The nanobody covered a mostly helical face of a DUF718 domain-containing protein from Gammaproteobacteria, together with neighboring strands and loops. All structures and binding outcomes described here were computed, and none was measured.

Target: MPHMNIVKFHVNPDNIDNFLDAFKNATLNQGQISAKLVQIAENKFCSIGLWESQSAMDEAMDDMISFLDTIRHMLITISEELGVTDPASGPVLIEHN

Starting nanobody: QVQLVESGGGLVQAGGSLRLSCAASGSISSIRYMGWYRQAPGKQRELVAVITSRGRTYYADSVEGRSTISSDNAKNTVYLQLSSLKPEDTAVYYCNADEFDYSQPWGLISYWGQGTQVTVSS

Structure prediction before any mutation:
Amino acid sequence: MPHMNIVKFHVNPDNIDNFLDAFKNATLNQGQISAKLVQIAENKFCSIGLWESQSAMDEAMDDMISFLDTIRHMLITISEELGVTDPASGPVLIEHN
Amino acid sequence: QVQLVESGGGLVQAGGSLRLSCAASGSISSIRYMGWYRQAPGKQRELVAVITSRGRTYYADSVEGRSTISSDNAKNTVYLQLSSLKPEDTAVYYCNADEFDYSQPWGLISYWGQGTQVTVSS
């Protein structure tokens, strides 16, 4: 069953270009069908990943952690509770084509 | 489940130095990032420095060349050495730790200390 992960980021304005460059230079993980980065406000972005399955996404976890290490310092705290990332993930239940 | 306690703040003259300490306790084995933020009156909390569990360090431009973040794993303590202090460095400094949340890709669980005041007089 296809699986999606969605992560919101607030990015320090001084680092927006570096943040975009990190995503431009990234490559798809094994089992990742597509990845999109959406700008939702001047310094707010949403990363959207589509995966073949939850297990494919879980197997990519170490590579995703290594990527997060490269951008962590560019991020602004969203809230004390969330910290610097606002994640969600789940199975694709309904798809219109 | 993670507690962070800062120390080492105080009053210092411009050009001086301070070493801030953050002791971590509780369930600390999963911490991925530790770092320091600061908040001056009327401003947003901003990143000062961060260290990853692999030892990579990153610094805000405002403290570039004047700060060093380091860790002592035996004491579960992270340090921020500040030098060539300026009145603009006056703020409450907060320790932060992020634990990786393995249930969510790029998910983090964040912990914060209560802060330590640094005041730099001219």
């Amino acid at each position: 069953m296809p699986h999606m992960n969605i992560v919101k980021f607030h990015v320090n304005p001084d680092n927006i270009d570096n943040f975009l460059d990190a995503f431009k230079n990234a490559t798809l993980n094994q089992g990742q069908i597509s990845a999109k980065l959406v700008q939702i406000a001047e310094n707010k972005f949403c990363s959207i990943g589509l995966w073949e399955s939850q297990s494919a996404m879980d197997e990519a976890m170490d590579d995703m952690i290594s990527f997060l290490d490269t951008i962590r310092h560019m991020l602004i705290t969203i809230s004390e509770e969330l910290g610097v990332t606002d994640p969600a993930s789940g199975p694709v239940l309904i798809e219109h084509n | 489940q993670v507690q962070l306690v800062e120390s080492g703040g105080g009053l210092v003259q411009a050009g001086g130095s301070l070493r801030l300490s953050c002791a971590a306790s509780g369930s600390i084995s999963s911490i991925r990032y530790m770092g320091w933020y600061r908040q001056a009156p009327g401003k947003q909390r901003e990143l000062v420095a961060v260290i990853t569990s692999r030892g990579r360090t990153y610094y805000a431009d405002s403290v570039e060349g004047r700060s060093t973040i380091s860790s002592d794993n035996a004491k579960n303590t992270v340090y921020l050495q500040l030098s060539s202090l300026k009145p603009e460095d006056t703020a409450v400094y907060y320790c932060n730790a992020d634990e990786f949340d393995y249930s969510q890709p790029w998910g983090l669980i964040s912990y914060w200390g209560q802060g330590t005041q640094v005041t730099v007089s001219s």

In the starting model, the binder's CDR3 loop reached a hydrophobic patch around target V7, F9 and M64, while all three CDRs and the framework met a polar stretch formed by target D69, R72 and H73. Numbering is sequential along each chain, and residues are the binder's unless marked as the target's. Each variant was built on the baseline, the best design up to that point.

N96G+D98A changed two CDR3 residues that met target R72, through a hydrogen bond and a salt bridge respectively. Scoring placed its predicted binding far below the baseline. No reliable pose emerged, plausibly because glycine and alanine left the target arginine without those polar partners.

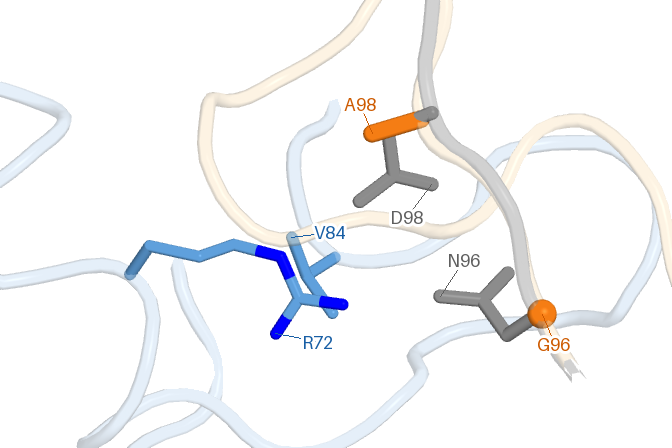
N96G+D98A laid onto the earlier pose near target R72 and V84, with old side chains gray, new ones orange and target residues blue. In every panel, a dashed line is a polar contact in that particular model; the discussion ignores those that don't recur across predictions.

R32D+Y58T replaced a CDR1 arginine that touched target I65 and paired with target D69, and a CDR2 tyrosine resting on target H73. In the model, this variant underperformed the baseline. T58 kept its contact, but D32 made no lasting one, perhaps repelled by target D69. R54 picked up a salt bridge to that aspartate, while Y33 and Y37 lost contacts.

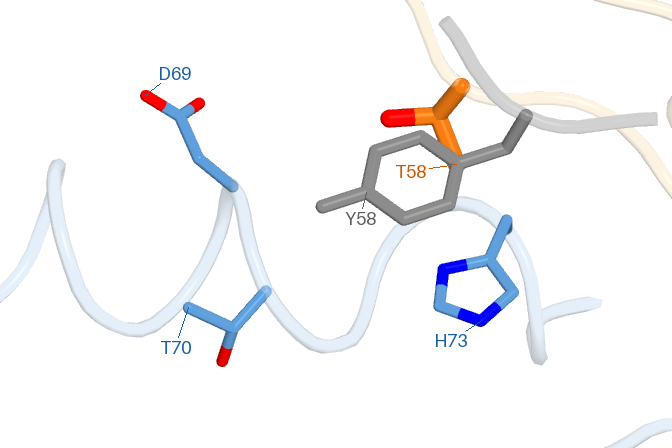
Y58T beside target D69, T70 and H73.

R32K+Y58N altered the same partners of target I65, D69 and H73. Introducing it brought a large decline in predicted binding. N58 still lay against target H73, whereas K32 had no stable contact. Positive charge alone may not substitute for arginine's reach and branched head, although the two edits were not separated.

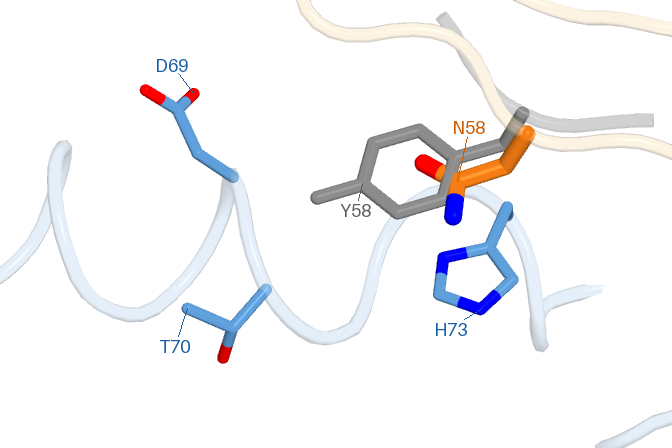
Y58N beside target D69, T70 and H73.

R32T+Y33I changed that arginine along with Y33, which lay against target L68, D69 and R72 and hydrogen-bonded to the aspartate. The substitutions sharply reduced expected affinity. The binder could not be placed with confidence, possibly because both polar links from CDR1 to target D69 were removed.

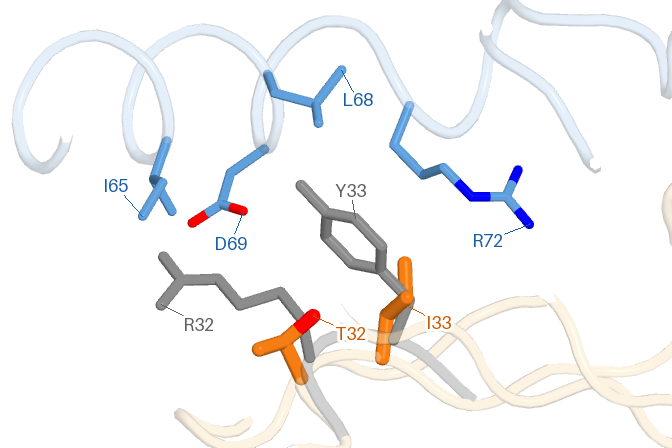
R32T+Y33I laid onto the earlier pose near target I65, L68, D69 and R72.

T57A+Y102R+W106F combined a CDR2 position lacking steady contact with two in CDR3. Y102 touched target M61 and I65, and W106 sat among target V7, F9, F23, M64, F67 and L68. Scoring placed predicted binding above the baseline, and all three edits were carried forward. A57 remained out of contact, while R102 touched target M61 and formed a salt bridge with target D62. F106 kept target V7, F9, M64 and F67 and a backbone hydrogen bond to target T85, but lost tryptophan's bond to the target M64 backbone. The new charge pair and a compact nonpolar ring may both have helped.

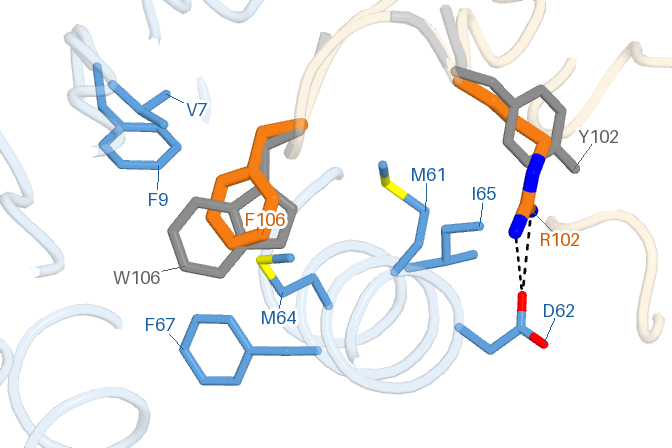
Y102R+W106F among target V7, F9, M61, D62, M64, I65 and F67.

R54G+R102Y+F106E changed an unengaged CDR2 arginine, the partner of target D62, and the ring in the hydrophobic patch. The variant was predicted to underperform the baseline badly. G54 made no steady contact, Y102 touched only target I65, and E106 kept just target V7 and the backbone bond. Placing a carboxylate among nonpolar residues while losing a salt bridge was probably costly.

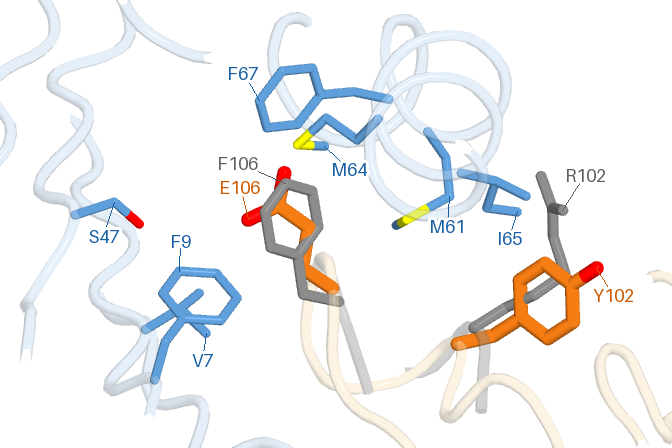
R102Y+F106E among target V7, F9, S47, M61, M64, I65 and F67.

Y33A+F106G replaced the aromatic residues facing target D69 and the hydrophobic patch, respectively. The result was a steep drop in computed binding. No dependable pose was found, and removing both rings presumably left too little surface to seat the binder.

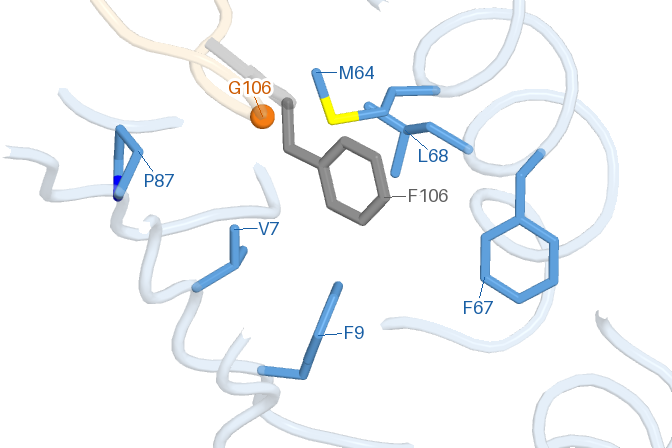
F106G with target V7, F9, M64, F67, L68 and P87.

R54Y+Y58R edited CDR2, where R54 had no lasting contact and Y58 touched target H73. The pair was about neutral for predicted affinity and was not kept. Y54 lay against target D69 and hydrogen-bonded to it, and R58 still met target H73, suggesting that this contact did not require a ring. The added bond brought no evident net gain.

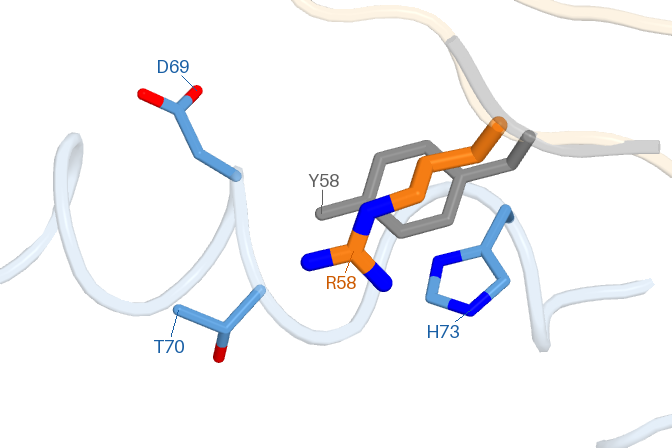
Y58R beside target D69, T70 and H73.

V50T+R102N+G107D changed a CDR2 valine on target H73, the arginine at target M61 and D62, and a CDR3 glycine that grazed target P87. Its computed binding fell far below the baseline. Without a trustworthy pose the cause stayed uncertain, though asparagine could not preserve the salt bridge and aspartate may have crowded the loop.

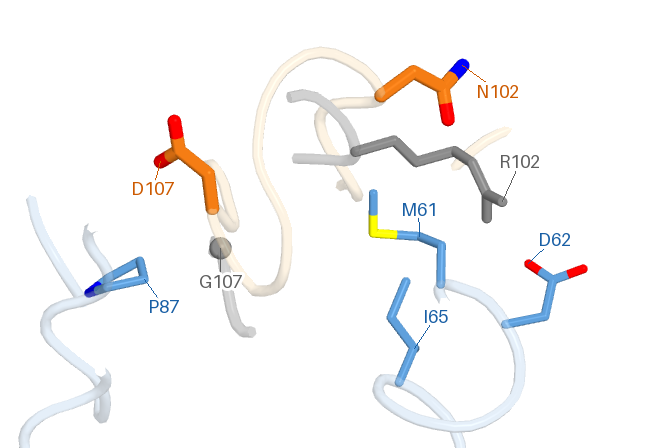
R102N+G107D with target M61, D62, I65 and P87.

V50T+P105Y paired the same valine edit with one at a CDR3 proline touching target N5, M57, M61 and M64. In the prediction it performed like the baseline, which stayed unchanged. T50 held target H73, and Y105 additionally reached target W51 and A60. Contacts lost by R102 and Q104 may have offset the larger ring's extra packing.

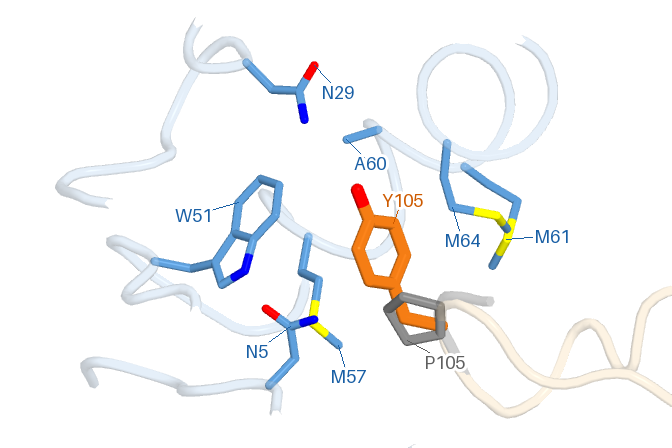
P105Y among target N5, N29, W51, M57, A60, M61 and M64.

Y33H+F106V exchanged the tyrosine over target L68, D69 and R72 and the phenylalanine in the hydrophobic patch. These edits produced a large decline in modelled binding. H33 kept a hydrogen bond to target D69 but no longer packed against it, and V106 did not reach target F9 or F67. Both side chains were probably too small for their sites.

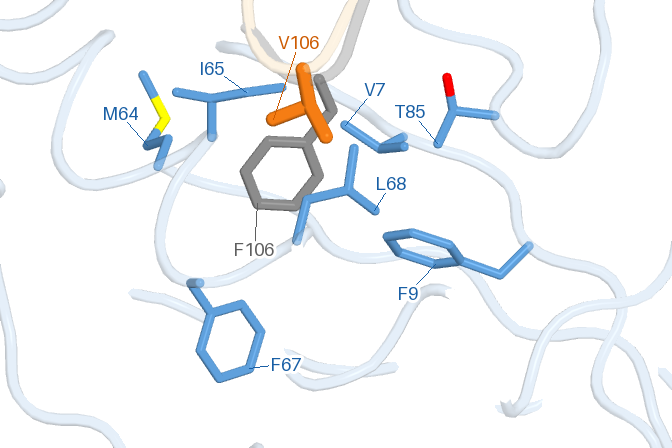
F106V among target V7, F9, M64, I65, F67, L68 and T85.

Y33D+F100L altered that tyrosine and a CDR3 phenylalanine resting on target M61 and I65. The substitutions greatly reduced predicted affinity. D33 formed a salt bridge with target R72 but sat close to the like charge of target D69, and L100 touched only target I65. Repulsion and lost packing likely outweighed the new bridge.

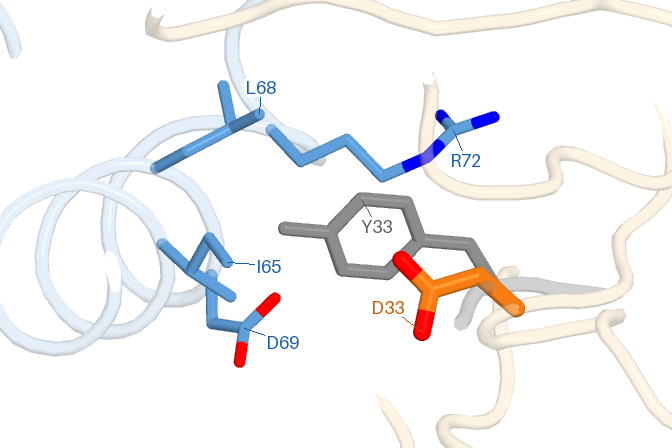
Y33D beside target I65, L68, D69 and R72.

Y33R+F106Y again changed the residues facing target D69 and the hydrophobic patch. Scoring put expected binding far below the baseline. The binder adopted a different pose, with R33 meeting target D62, S66 and D69. Y106 hydrogen-bonded to target N5 and lost target F9, M64 and F67, hinting that its hydroxyl suited the patch poorly, though either edit could have driven the shift.

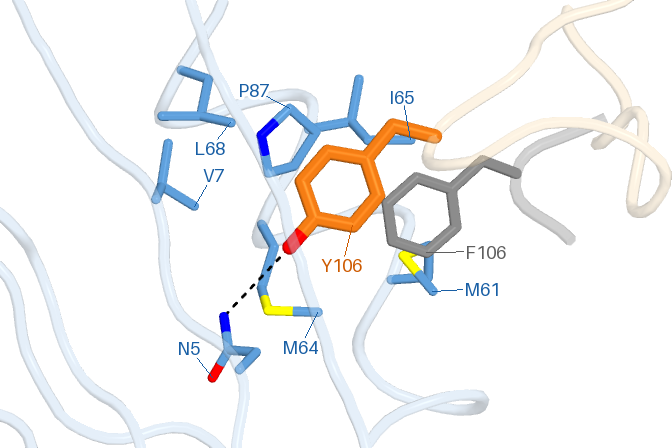
F106Y near target N5, V7, M61, M64, I65, L68 and P87, with the old binder laid onto the new pose.

Y33L+Q104F+P105L replaced the tyrosine at target D69, the proline at target M57, and a glutamine that touched target P87 and bonded to the backbone of target A88 and S89. The variant underperformed the baseline by a wide predicted margin. Its pose was unresolved, perhaps because nonpolar side chains could not supply the hydrogen bonds of Y33 and Q104.

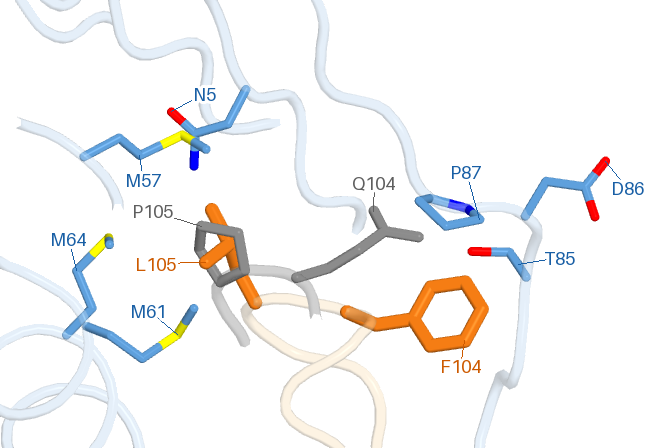
Q104F+P105L with target N5, M57, M61, M64, T85, D86 and P87.

T52A+D98N changed a CDR2 threonine that brushed target D69 and the aspartate paired with target R72. A large loss of predicted binding followed. A52 had no stable contact, and N98 made a hydrogen bond in place of the salt bridge. Since T52 had been marginal, the missing negative charge was the likelier cause.

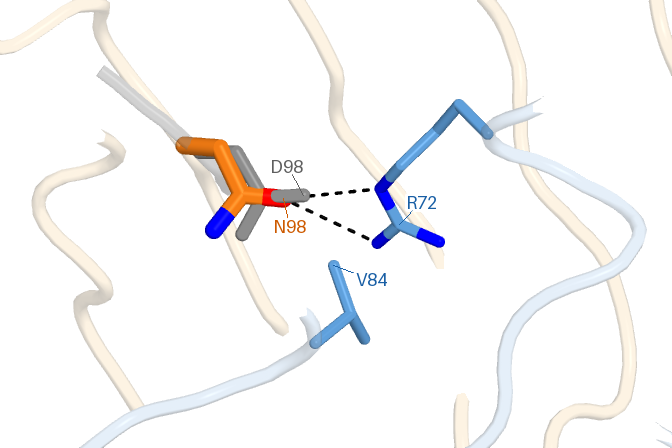
D98N beside target R72 and V84.

I28T+F100I edited a CDR1 residue with no persistent contact and the phenylalanine on target M61 and I65. The substitutions enhanced predicted affinity, and this variant became the baseline. T28 remained unengaged and I100 touched only target I65, so the contacts did not explain the gain.

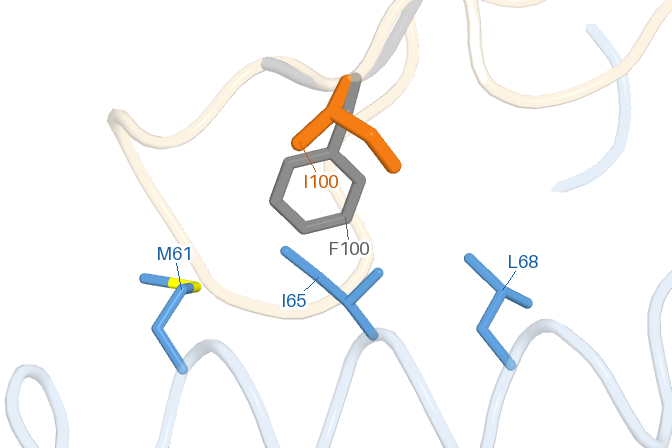
F100I beside target M61, I65 and L68.

Y58T+F106V changed the tyrosine on target H73 and the phenylalanine that now touched target V7, F9, M64, F67 and L68. Scoring placed its predicted binding below the baseline. T58 retained its contact, while V106 again missed target F9 and F67, pointing to an underfilled patch without excluding a cost from Y58T.

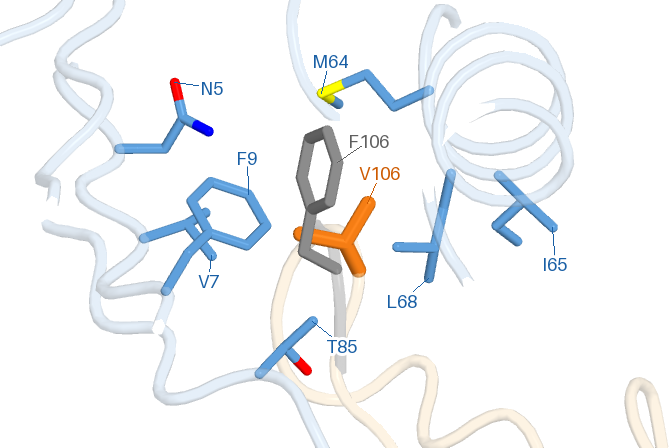
F106V among target N5, V7, F9, M64, I65, L68 and T85.

The best design carried I28T+T57A+F100I+Y102R+W106F. It had a confidently modelled interface and was predicted to bind far better than the starting nanobody.

Final sequence: QVQLVESGGGLVQAGGSLRLSCAASGSTSSIRYMGWYRQAPGKQRELVAVITSRGRAYYADSVEGRSTISSDNAKNTVYLQLSSLKPEDTAVYYCNADEIDRSQPFGLISYWGQGTQVTVSS

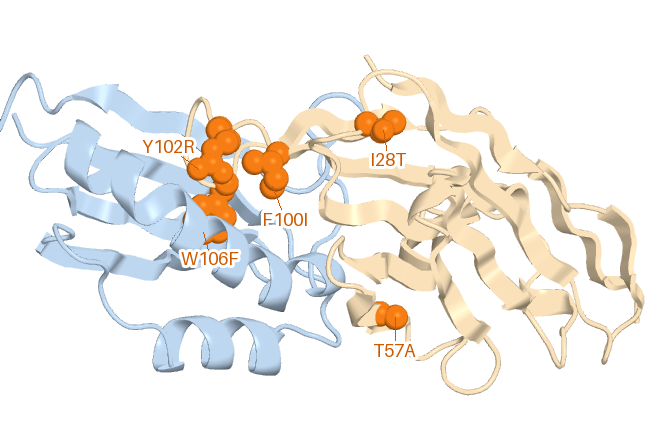
The whole final complex, with the target pale blue, the binder pale orange and side chains that differ from the start as orange spheres.

Because edits always came in groups, preferences at single positions remained inferences. The predictions favored a nonpolar aromatic ring at 106 against target V7, F9, M64 and F67, and tyrosine at 33 to combine packing with hydrogen bonds at target D69. Around these they favored complementary charges: R32 for target D69, D98 (supported by N96) for target R72, and R102 for target D62. The best model also placed isoleucine at 100 on target I65 and kept the hydrogen bonds from Q104 to target S89, while positions 50, 54, 58 and 105 tolerated some change. The predictions disfavored variants that replaced Y33 or R32, neutralized D98, or put a small, charged or hydroxyl-bearing residue at 106.